Tuning a nanobody against a Vibrio DUF3168 protein

The target, a DUF3168 domain-containing protein from Vibrio (possibly one domain of it): MSEQLKAWIESLLDIKYQYSMGAWVDNETVQYMCAIYNMGGAPVDVDTRRPRFRILLVGPVNGRQFGATLLSDIELLIQESIDGTVPCGAAAIRAMTEPSGVGYTEENRPFVSVDFQLTY

The starting binder, a nanobody: QVQLQESGGGLVQAGGSLRLSCAASGTNIKYFEMGWYRQAPGKERELVAGIGSKGRPYYADSVKSRFTISRDNAKNTVYLQMNSLKPEDTAVYYCAAEDDDDPGNPYWGQGTQVTVSS

Predicted structure:
């Protein structure tokens, strides 16, 4: 399901982020990153699955001014989850939280996150 | 070579209006994220307004409803209409262009001064 979520995100965003599936990422040459973390979900002993994913967008080193761009991209994903398409193979996608505020790493990379729950 | 040239800055009284233009050359901005940023003395450069390559605008909270960003891809130009100007809007305004396919390598203009007097 995480690969289908990645494809859904890629189809919606204009900027070409470098995607990471919860793996360790130690590459300071990458300016825009999208990390997708599987957070688990509801028990699987029913006829539906409801996995949760955290989407983390990270911007450039020393790019504090680009935090608003990340937030705008996260808000686009939230809006699409309300009245748009769903990832391939999912019956539904729902934002579980408002987006985080813009945070900053020690290298002054802006970052924003949101949690989604898929139903399939 | 991508080059960006801002124009339309100047001195204006509070409550007034200005329209900034950013003319691009050396590329077609159709596939670019475009934006207006500002920097006042002693402050960090901050976003004022951005507009995606597909035309979706977004704004800093401090300028929402007063400023409007737009793009005219046929003229290779981005505009910032600034209404109800306040002294705190005084800054150098910079146009930025970022290729959707090469993010993290923005092009910047030279800047245009906007001064709002009380």
């Amino acid at each position: 399901m995480s690969e289908q979520l990645k494809a859904w995100i890629e189809s919606l965003l204009d900027i070409k982020y470098q995607y990471s599936m919860g793996a360790w990422v130690d590459n300071e040459t990458v300016q825009y990153m999208c990390a997708i973390y599987n957070m688990g979900g509801a028990p699987v002993d029913v006829d539906t699955r409801r996995p949760r994913f955290r989407i983390l967008l990270v911007g450039p080193v020393n790019g504090r001014q680009f935090g608003a761009t990340l937030l705008s991209d996260i808000e686009l994903l939230i809006q699409e989850s309300i009245d748009g398409t769903v990832p391939c193979g999912a019956a539904a996608i729902r934002a579980m939280t408002e987006p985080s505020g813009v945070g900053y790493t020690e290298e002054n990379r802006p970052f924003v996150s949101v949690d989604f729950q898929l139903t399939y | 070579q991508v080059q960006l040239q801002e124009s339309g800055g100047g001195l204006v009284q509070a409550g007034g209006s200005l329209r900034l233009s950013c003319a691009a050359s050396g590329t077609n901005i159709k596939y670019f994220e475009m934006g207006w940023y500002r920097q006042a003395p002693g402050k960090e450069r901050e976003l004022v307004a951005g507009i995606g390559s597909k035309g979706r605008p977004y704004y800093a909270d401090s300028v929402k409803s007063r400023f409007t960003i737009s793009r005219d891809n046929a003229k290779n130009t981005v505009y910032l209409q600034m209404n109800s100007l306040k002294p705190e809007d005084t800054a150098v305004y910079y146009c930025a262009a970022e290729d959707d396919d090469d993010p993290g390598n923005p092009y910047w203009g030279q800047g245009t001064q906007v001064t709002v007097s009380s």

Every complex here is a model, and every binding outcome is a prediction drawn from those models rather than a measurement. Residues are numbered sequentially along each chain, not by an antibody scheme.

The site includes a helical stretch of the target from R64 to L76, its loop residues D14, I15 and K16, and its strand residue Y32. The binder's CDR loops reach all three parts. In its framework, Y37 rests against target Q65 and F66, W108 against target F66, and L47 against target A68, while E44 forms a salt bridge with target R64. Each mutant is made by swapping binder residues in the running best, initially the starting design.

Q: R56 in CDR2 hydrogen-bonds to target S72, including its backbone, and leans on target L76. What does R56T do?

A: Predicted affinity falls sharply. The mutant has no reliable pose, probably because threonine is too short to reach the helix as arginine does. The starting design stays.

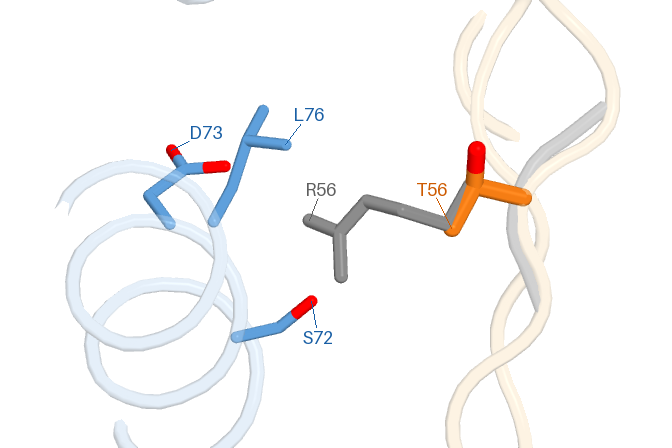
R56T laid onto the earlier pose near target S72, D73 and L76, with the old side chain gray, the new one orange and target residues blue. Each close-up shows one of several predicted models, with close polar atoms joined by dashes; the discussion ignores those that don't recur across predictions.

Q: E33 in CDR1 sits near the like charge of target D14, and G104 in CDR3 grazes target Q31, Y32 and P60. How does E33D with G104P fare?

A: It ranks far lower, with no dependable placement. Aspartate keeps the negative charge and proline restricts the backbone, but their effects cannot be separated.

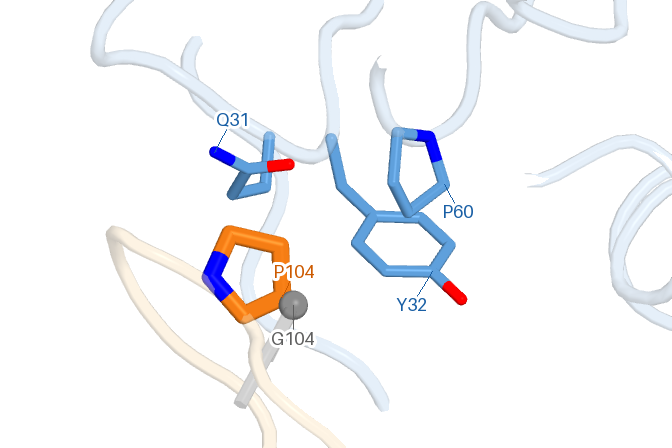
G104P overlaid on the earlier pose, beside target Q31, Y32 and P60.

Q: D101 in CDR3 lies against target K16 in a salt bridge, while G104 skims the surface. What follows from D101L with G104I?

A: Computed binding goes down steeply, and the pose is uncertain. Leucine cannot form the salt bridge, and isoleucine adds bulk where there is no side chain. Either could be costly.

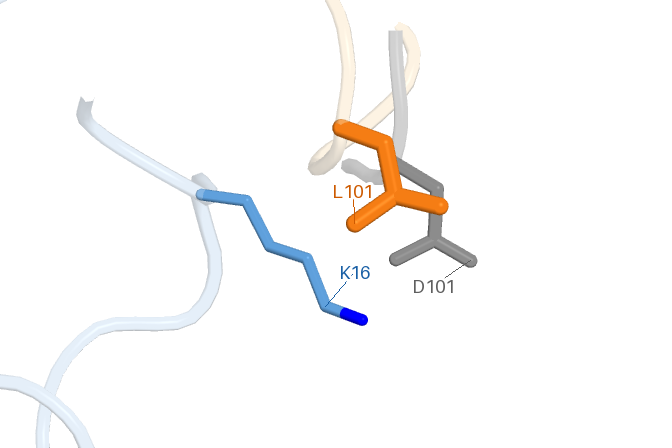
D101L on the earlier pose, with target K16.

Q: S53 in CDR2 brushes target D14. D100 in CDR3 presses on that same aspartate despite their like charges, and shares a backbone hydrogen bond with target K16. What about S53D with D100L?

A: The mutant ranks much lower and finds no clear pose. One negative charge near target D14 is removed and another added, so the repulsion may simply move.

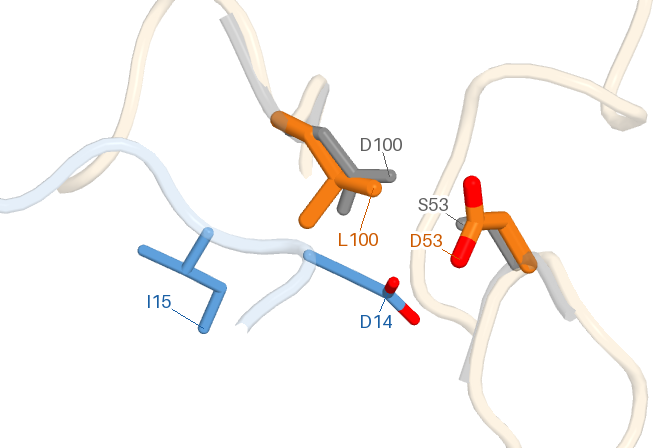
D100L and S53D superposed on the earlier pose, near target D14 and I15.

Q: P106 in CDR3 makes only glancing contact with target F66, as S53 does with target D14. How does S53T with P106V compare?

A: Predicted affinity falls a long way. With no trustworthy pose, contacts cannot explain the loss or assign it to either swap.

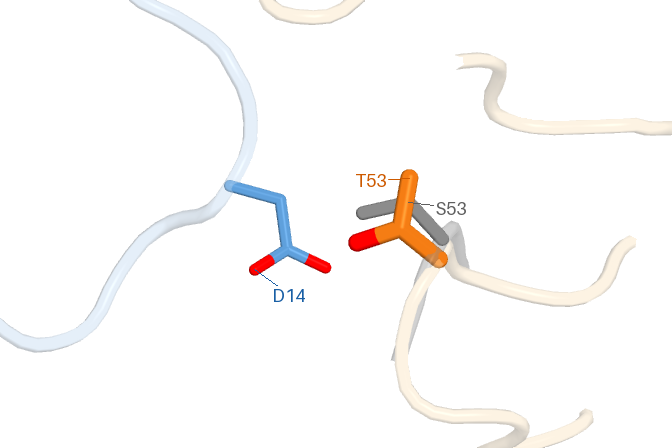
S53T on the earlier pose, next to target D14.

Q: E98 in CDR3 just reaches target Y32 and F66, and D100 meets target D14 and K16. What happens with E98T and D100G?

A: Computed binding goes far down, leaving the placement in doubt. Glycine may loosen CDR3, or the loop may depend on E98 for its shape.

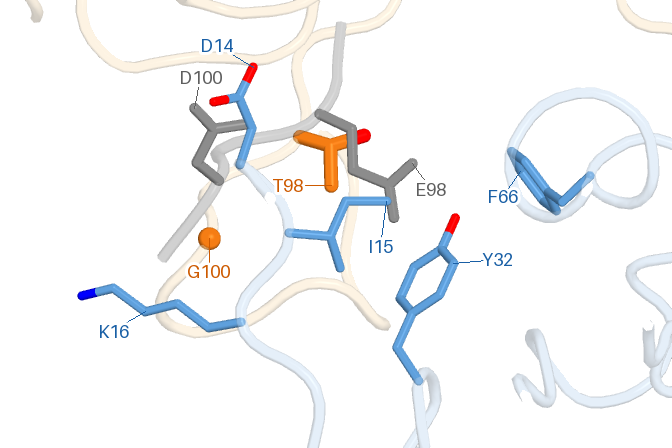
D100G and E98T with target D14, I15, K16, Y32 and F66.

Q: E98D with D100E exchanges those same acids, the first near target Y32 and F66, the second against target D14. Where does this mutant rank?

A: Far lower, and without a settled pose. Net charge is unchanged, which suggests that side-chain geometry matters at one or both positions.

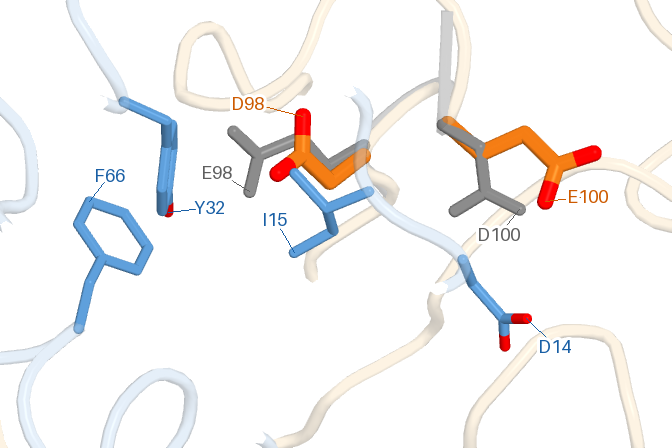
D100E and E98D overlaid on the earlier pose, with target D14, I15, Y32 and F66.

Q: What does E98F do alone, given the glutamate's faint contact with target Y32 and F66?

A: Predicted affinity falls heavily, and no convincing complex emerges. Nearby aromatic rings do not guarantee that another will fit. The glutamate may support the loop's conformation, though its target contacts do not show this.

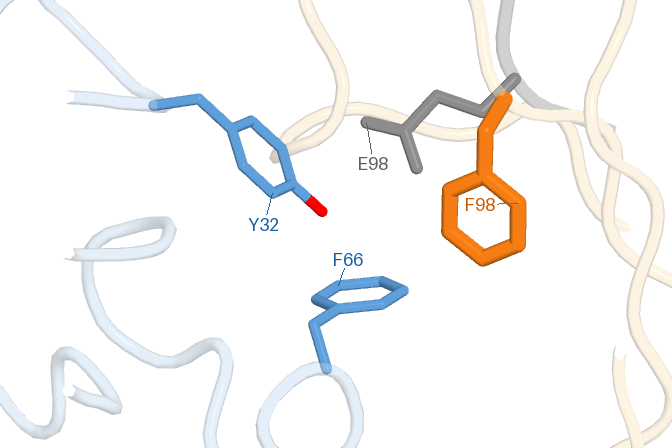
E98F on the earlier pose, near target Y32 and F66.

Q: Y58 in CDR2 lies against target T69 and S72 and hydrogen-bonds to that threonine. P103 in CDR3 rests on target I15 and Y32. What comes of Y58F with P103A?

A: This pair ranks much lower and cannot be placed reliably. Phenylalanine lacks the hydrogen-bonding hydroxyl, and alanine lacks proline's rigid ring. Either loss might be responsible.

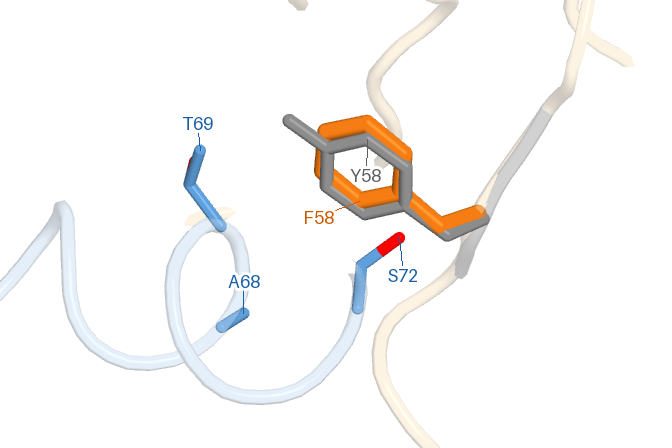
Y58F superposed on the earlier pose, with target A68, T69 and S72.

Q: The binder's F32, in CDR1, has no consistent contact with the target. What is the effect of F32W?

A: Computed binding goes down sharply, and the pose becomes unclear. Interface contacts offer no explanation, though the larger ring could disturb the binder's own loops.

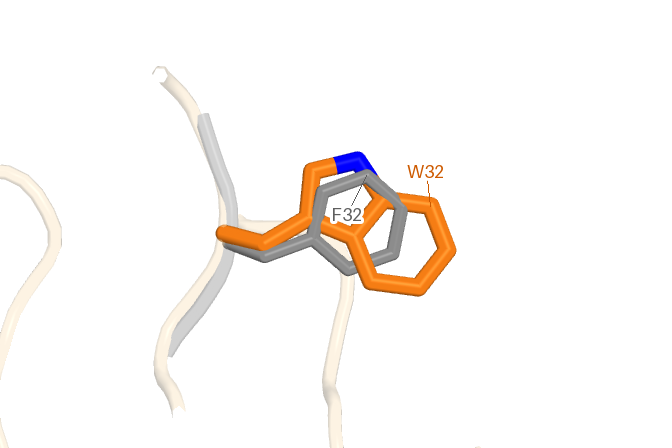
F32W on the earlier pose, with no target residue close enough to draw.

Q: S53 and D100 both border target D14, the first lightly and the second closely. How does S53Y with D100Q fare?

A: It ranks far below the running best, with no secure pose. Tyrosine may crowd the target loop, or glutamine may fit poorly in the aspartate's place.

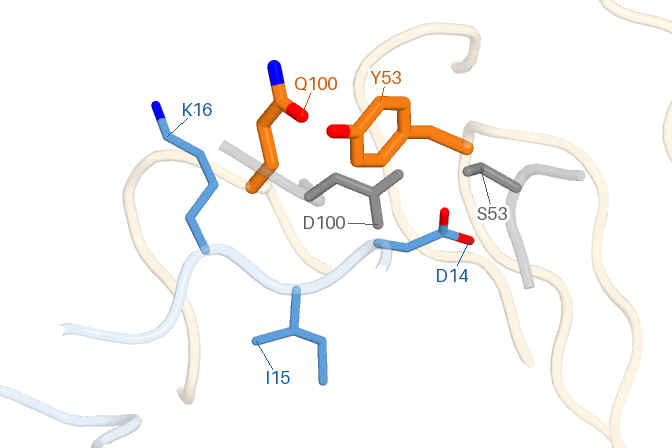
D100Q and S53Y with target D14, I15 and K16.

Q: E33 holds its negative charge close to target D14. What does E33H do?

A: Predicted affinity rises, and this mutant becomes the running best. H33 packs against target I15. Histidine probably helps by removing the repulsion and offering a ring to a hydrophobic neighbor, neither of which the earlier aspartate could do.

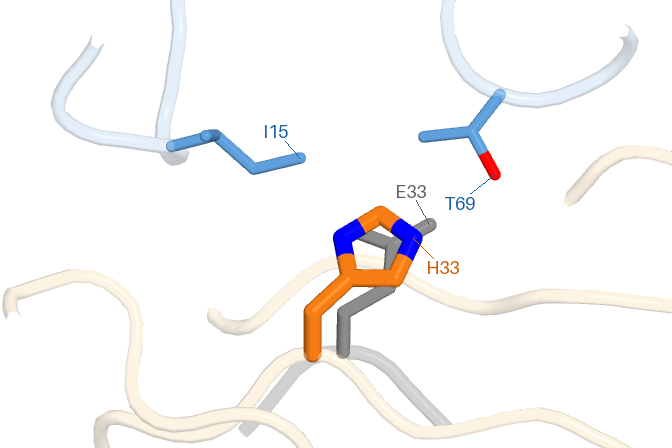
E33H with target I15 and T69.

Q: With H33 in place, Y58 covers target A68, T69 and S72 and keeps its hydrogen bond to the threonine. What about Y58E?

A: Computed binding goes down by a wide margin, with no credible pose. Glutamate can accept hydrogen bonds, but it presumably cannot replace a broad ring lying along the helix.

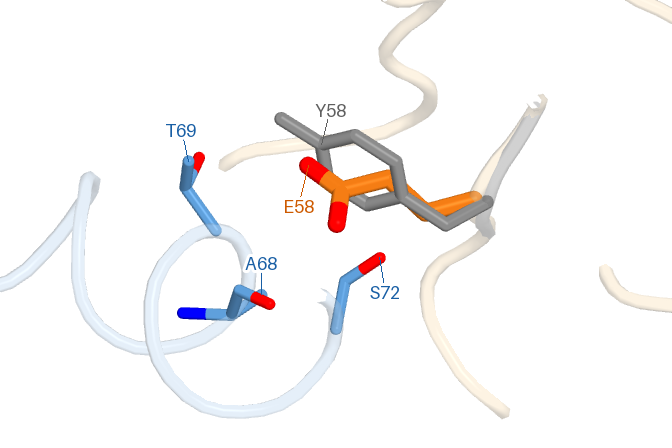
Y58E overlaid on the earlier pose, beside target A68, T69 and S72.

Q: G104 still only skims target Q31, Y32 and P60. How does G104K compare?

A: The mutant ranks far lower, and its placement is unresolved. Proline and isoleucine here also appear in low-ranking mutants, though alongside other swaps. The loop may need glycine's small size or backbone freedom.

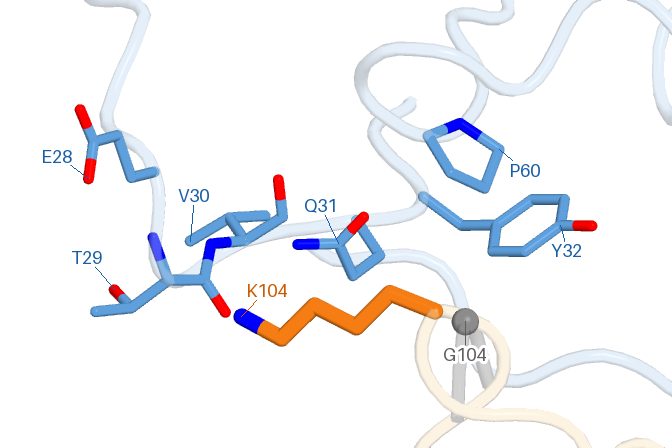
G104K on the earlier pose, near target E28 through Y32 and P60.

Q: G52 in CDR2 scarcely meets target D14, and P106 scarcely meets target F66. What follows from G52F with P106V?

A: Computed binding goes up, and both swaps join H33 in the running best. F52 packs against target D14, I15 and T69, and V106 against target F66. Contacts around target D14 rearrange: it gains packing from binder H33 and a salt bridge with binder R56, but loses a backbone hydrogen bond with binder S53 and both packing and a salt bridge with binder K54.

The new side chains plausibly fill spare room, with the ring spanning the target's loop and helix. Neither earns the credit alone, especially as P106V also appears with S53T in a mutant that ranks far lower.

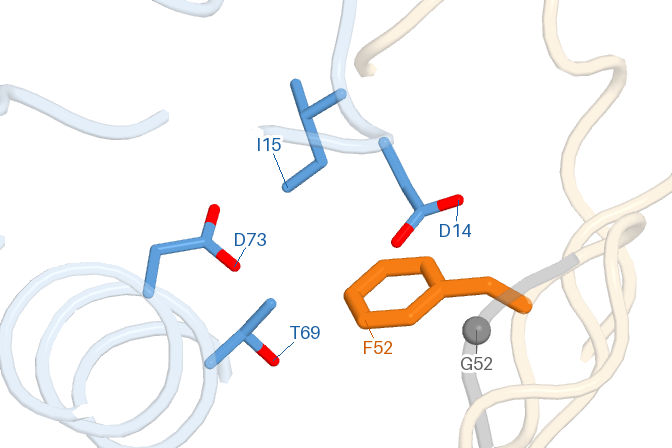
G52F with target D14, I15, T69 and D73.

Q: R56 now forms salt bridges with target D14 and D73 and touches target L76. Y58 lies on target T69 and S72, its hydrogen bond intact. What happens with R56S and Y58I?

A: Predicted affinity falls steeply, and no firm pose remains. Serine cannot form the salt bridges, and isoleucine has neither ring nor hydroxyl, so both swaps may contribute.

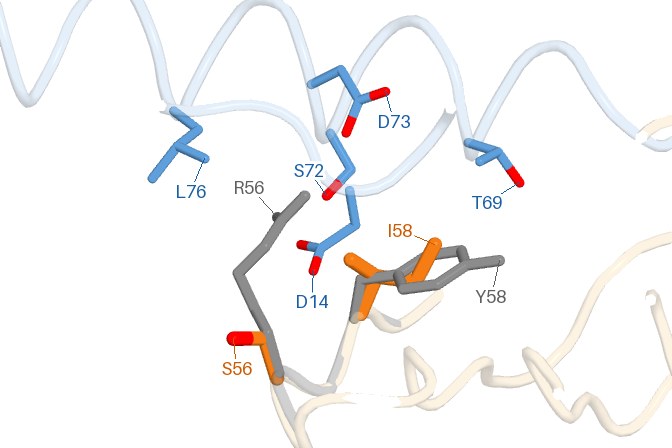
R56S and Y58I on the earlier pose, with target D14, T69, S72, D73 and L76.

Q: V106 sits against target F66. Where does V106Q rank?

A: Much lower. Q106 still packs against target F66, so a lost contact is not the explanation. A flexible, polar side chain probably suits that ring less well than compact, nonpolar valine, which is kept.

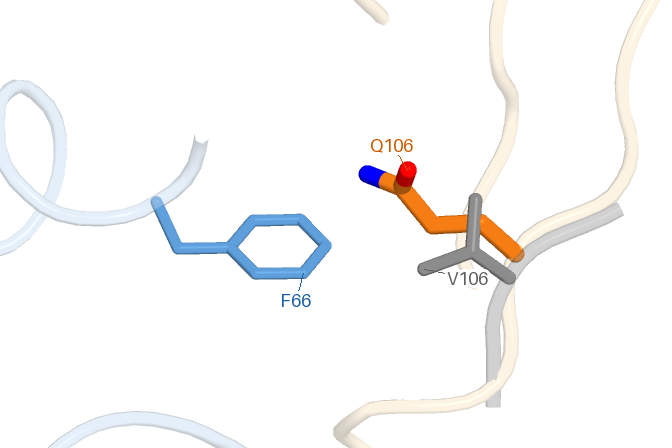
V106Q beside target F66.

Q: R56 links target D14 and D73 while leaning on target L76, and E98 grazes target Y32. What does R56I with E98V do?

A: Computed binding goes far down, with no well-defined pose. Isoleucine lacks arginine's reach and charge, a likely cost, but the earlier E98F result suggests that losing the glutamate could matter too.

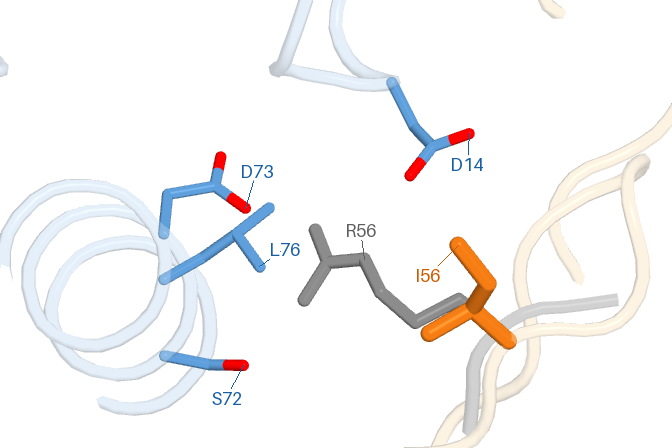
R56I superposed on the earlier pose, near target D14, S72, D73 and L76.

The best design overall carries E33H, G52F and P106V. It ranks far higher than the starting design, and its interface is predicted with confidence.

Its sequence: QVQLQESGGGLVQAGGSLRLSCAASGTNIKYFHMGWYRQAPGKERELVAGIFSKGRPYYADSVKSRFTISRDNAKNTVYLQMNSLKPEDTAVYYCAAEDDDDPGNVYWGQGTQVTVSS

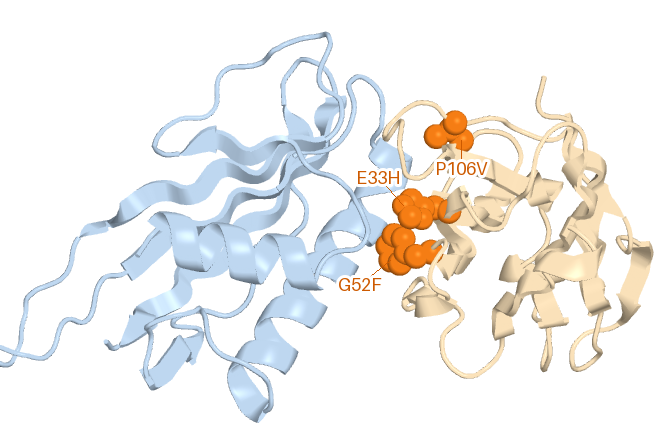
The whole final complex, with the target pale blue, the binder pale orange and the side chains that differ from the start as orange spheres.

Around target D14 and I15, the predictions favor rings without negative charge: histidine at binder position 33 and phenylalanine at 52, the latter tested only together with V106. Along the helix they favor a long, positive R56 that reaches target D14, D73 and L76, and Y58, whose ring and hydroxyl both engage target T69. Target F66 is best served by nonpolar surfaces, supplied by binder V106, Y37 and W108. Binder L47 on target A68 and binder P103 on target Y32 extend the packing, while binder E44 and D101 pair with target R64 and K16 respectively. The framework residues, D101 and P103 are never swapped alone, so their importance is inferred from modeled contacts.

The predictions disfavor shortening binder R56, putting an acid at 33 or 58, placing glutamine at 106, or adding bulk at G104. They also counsel caution with binder S53 and D100, whose swaps come only in pairs and always rank far lower. Sparse contact does not make a position free to change: binder F32, E98 and G104 touch the target little if at all, yet the predictions favor keeping each of them.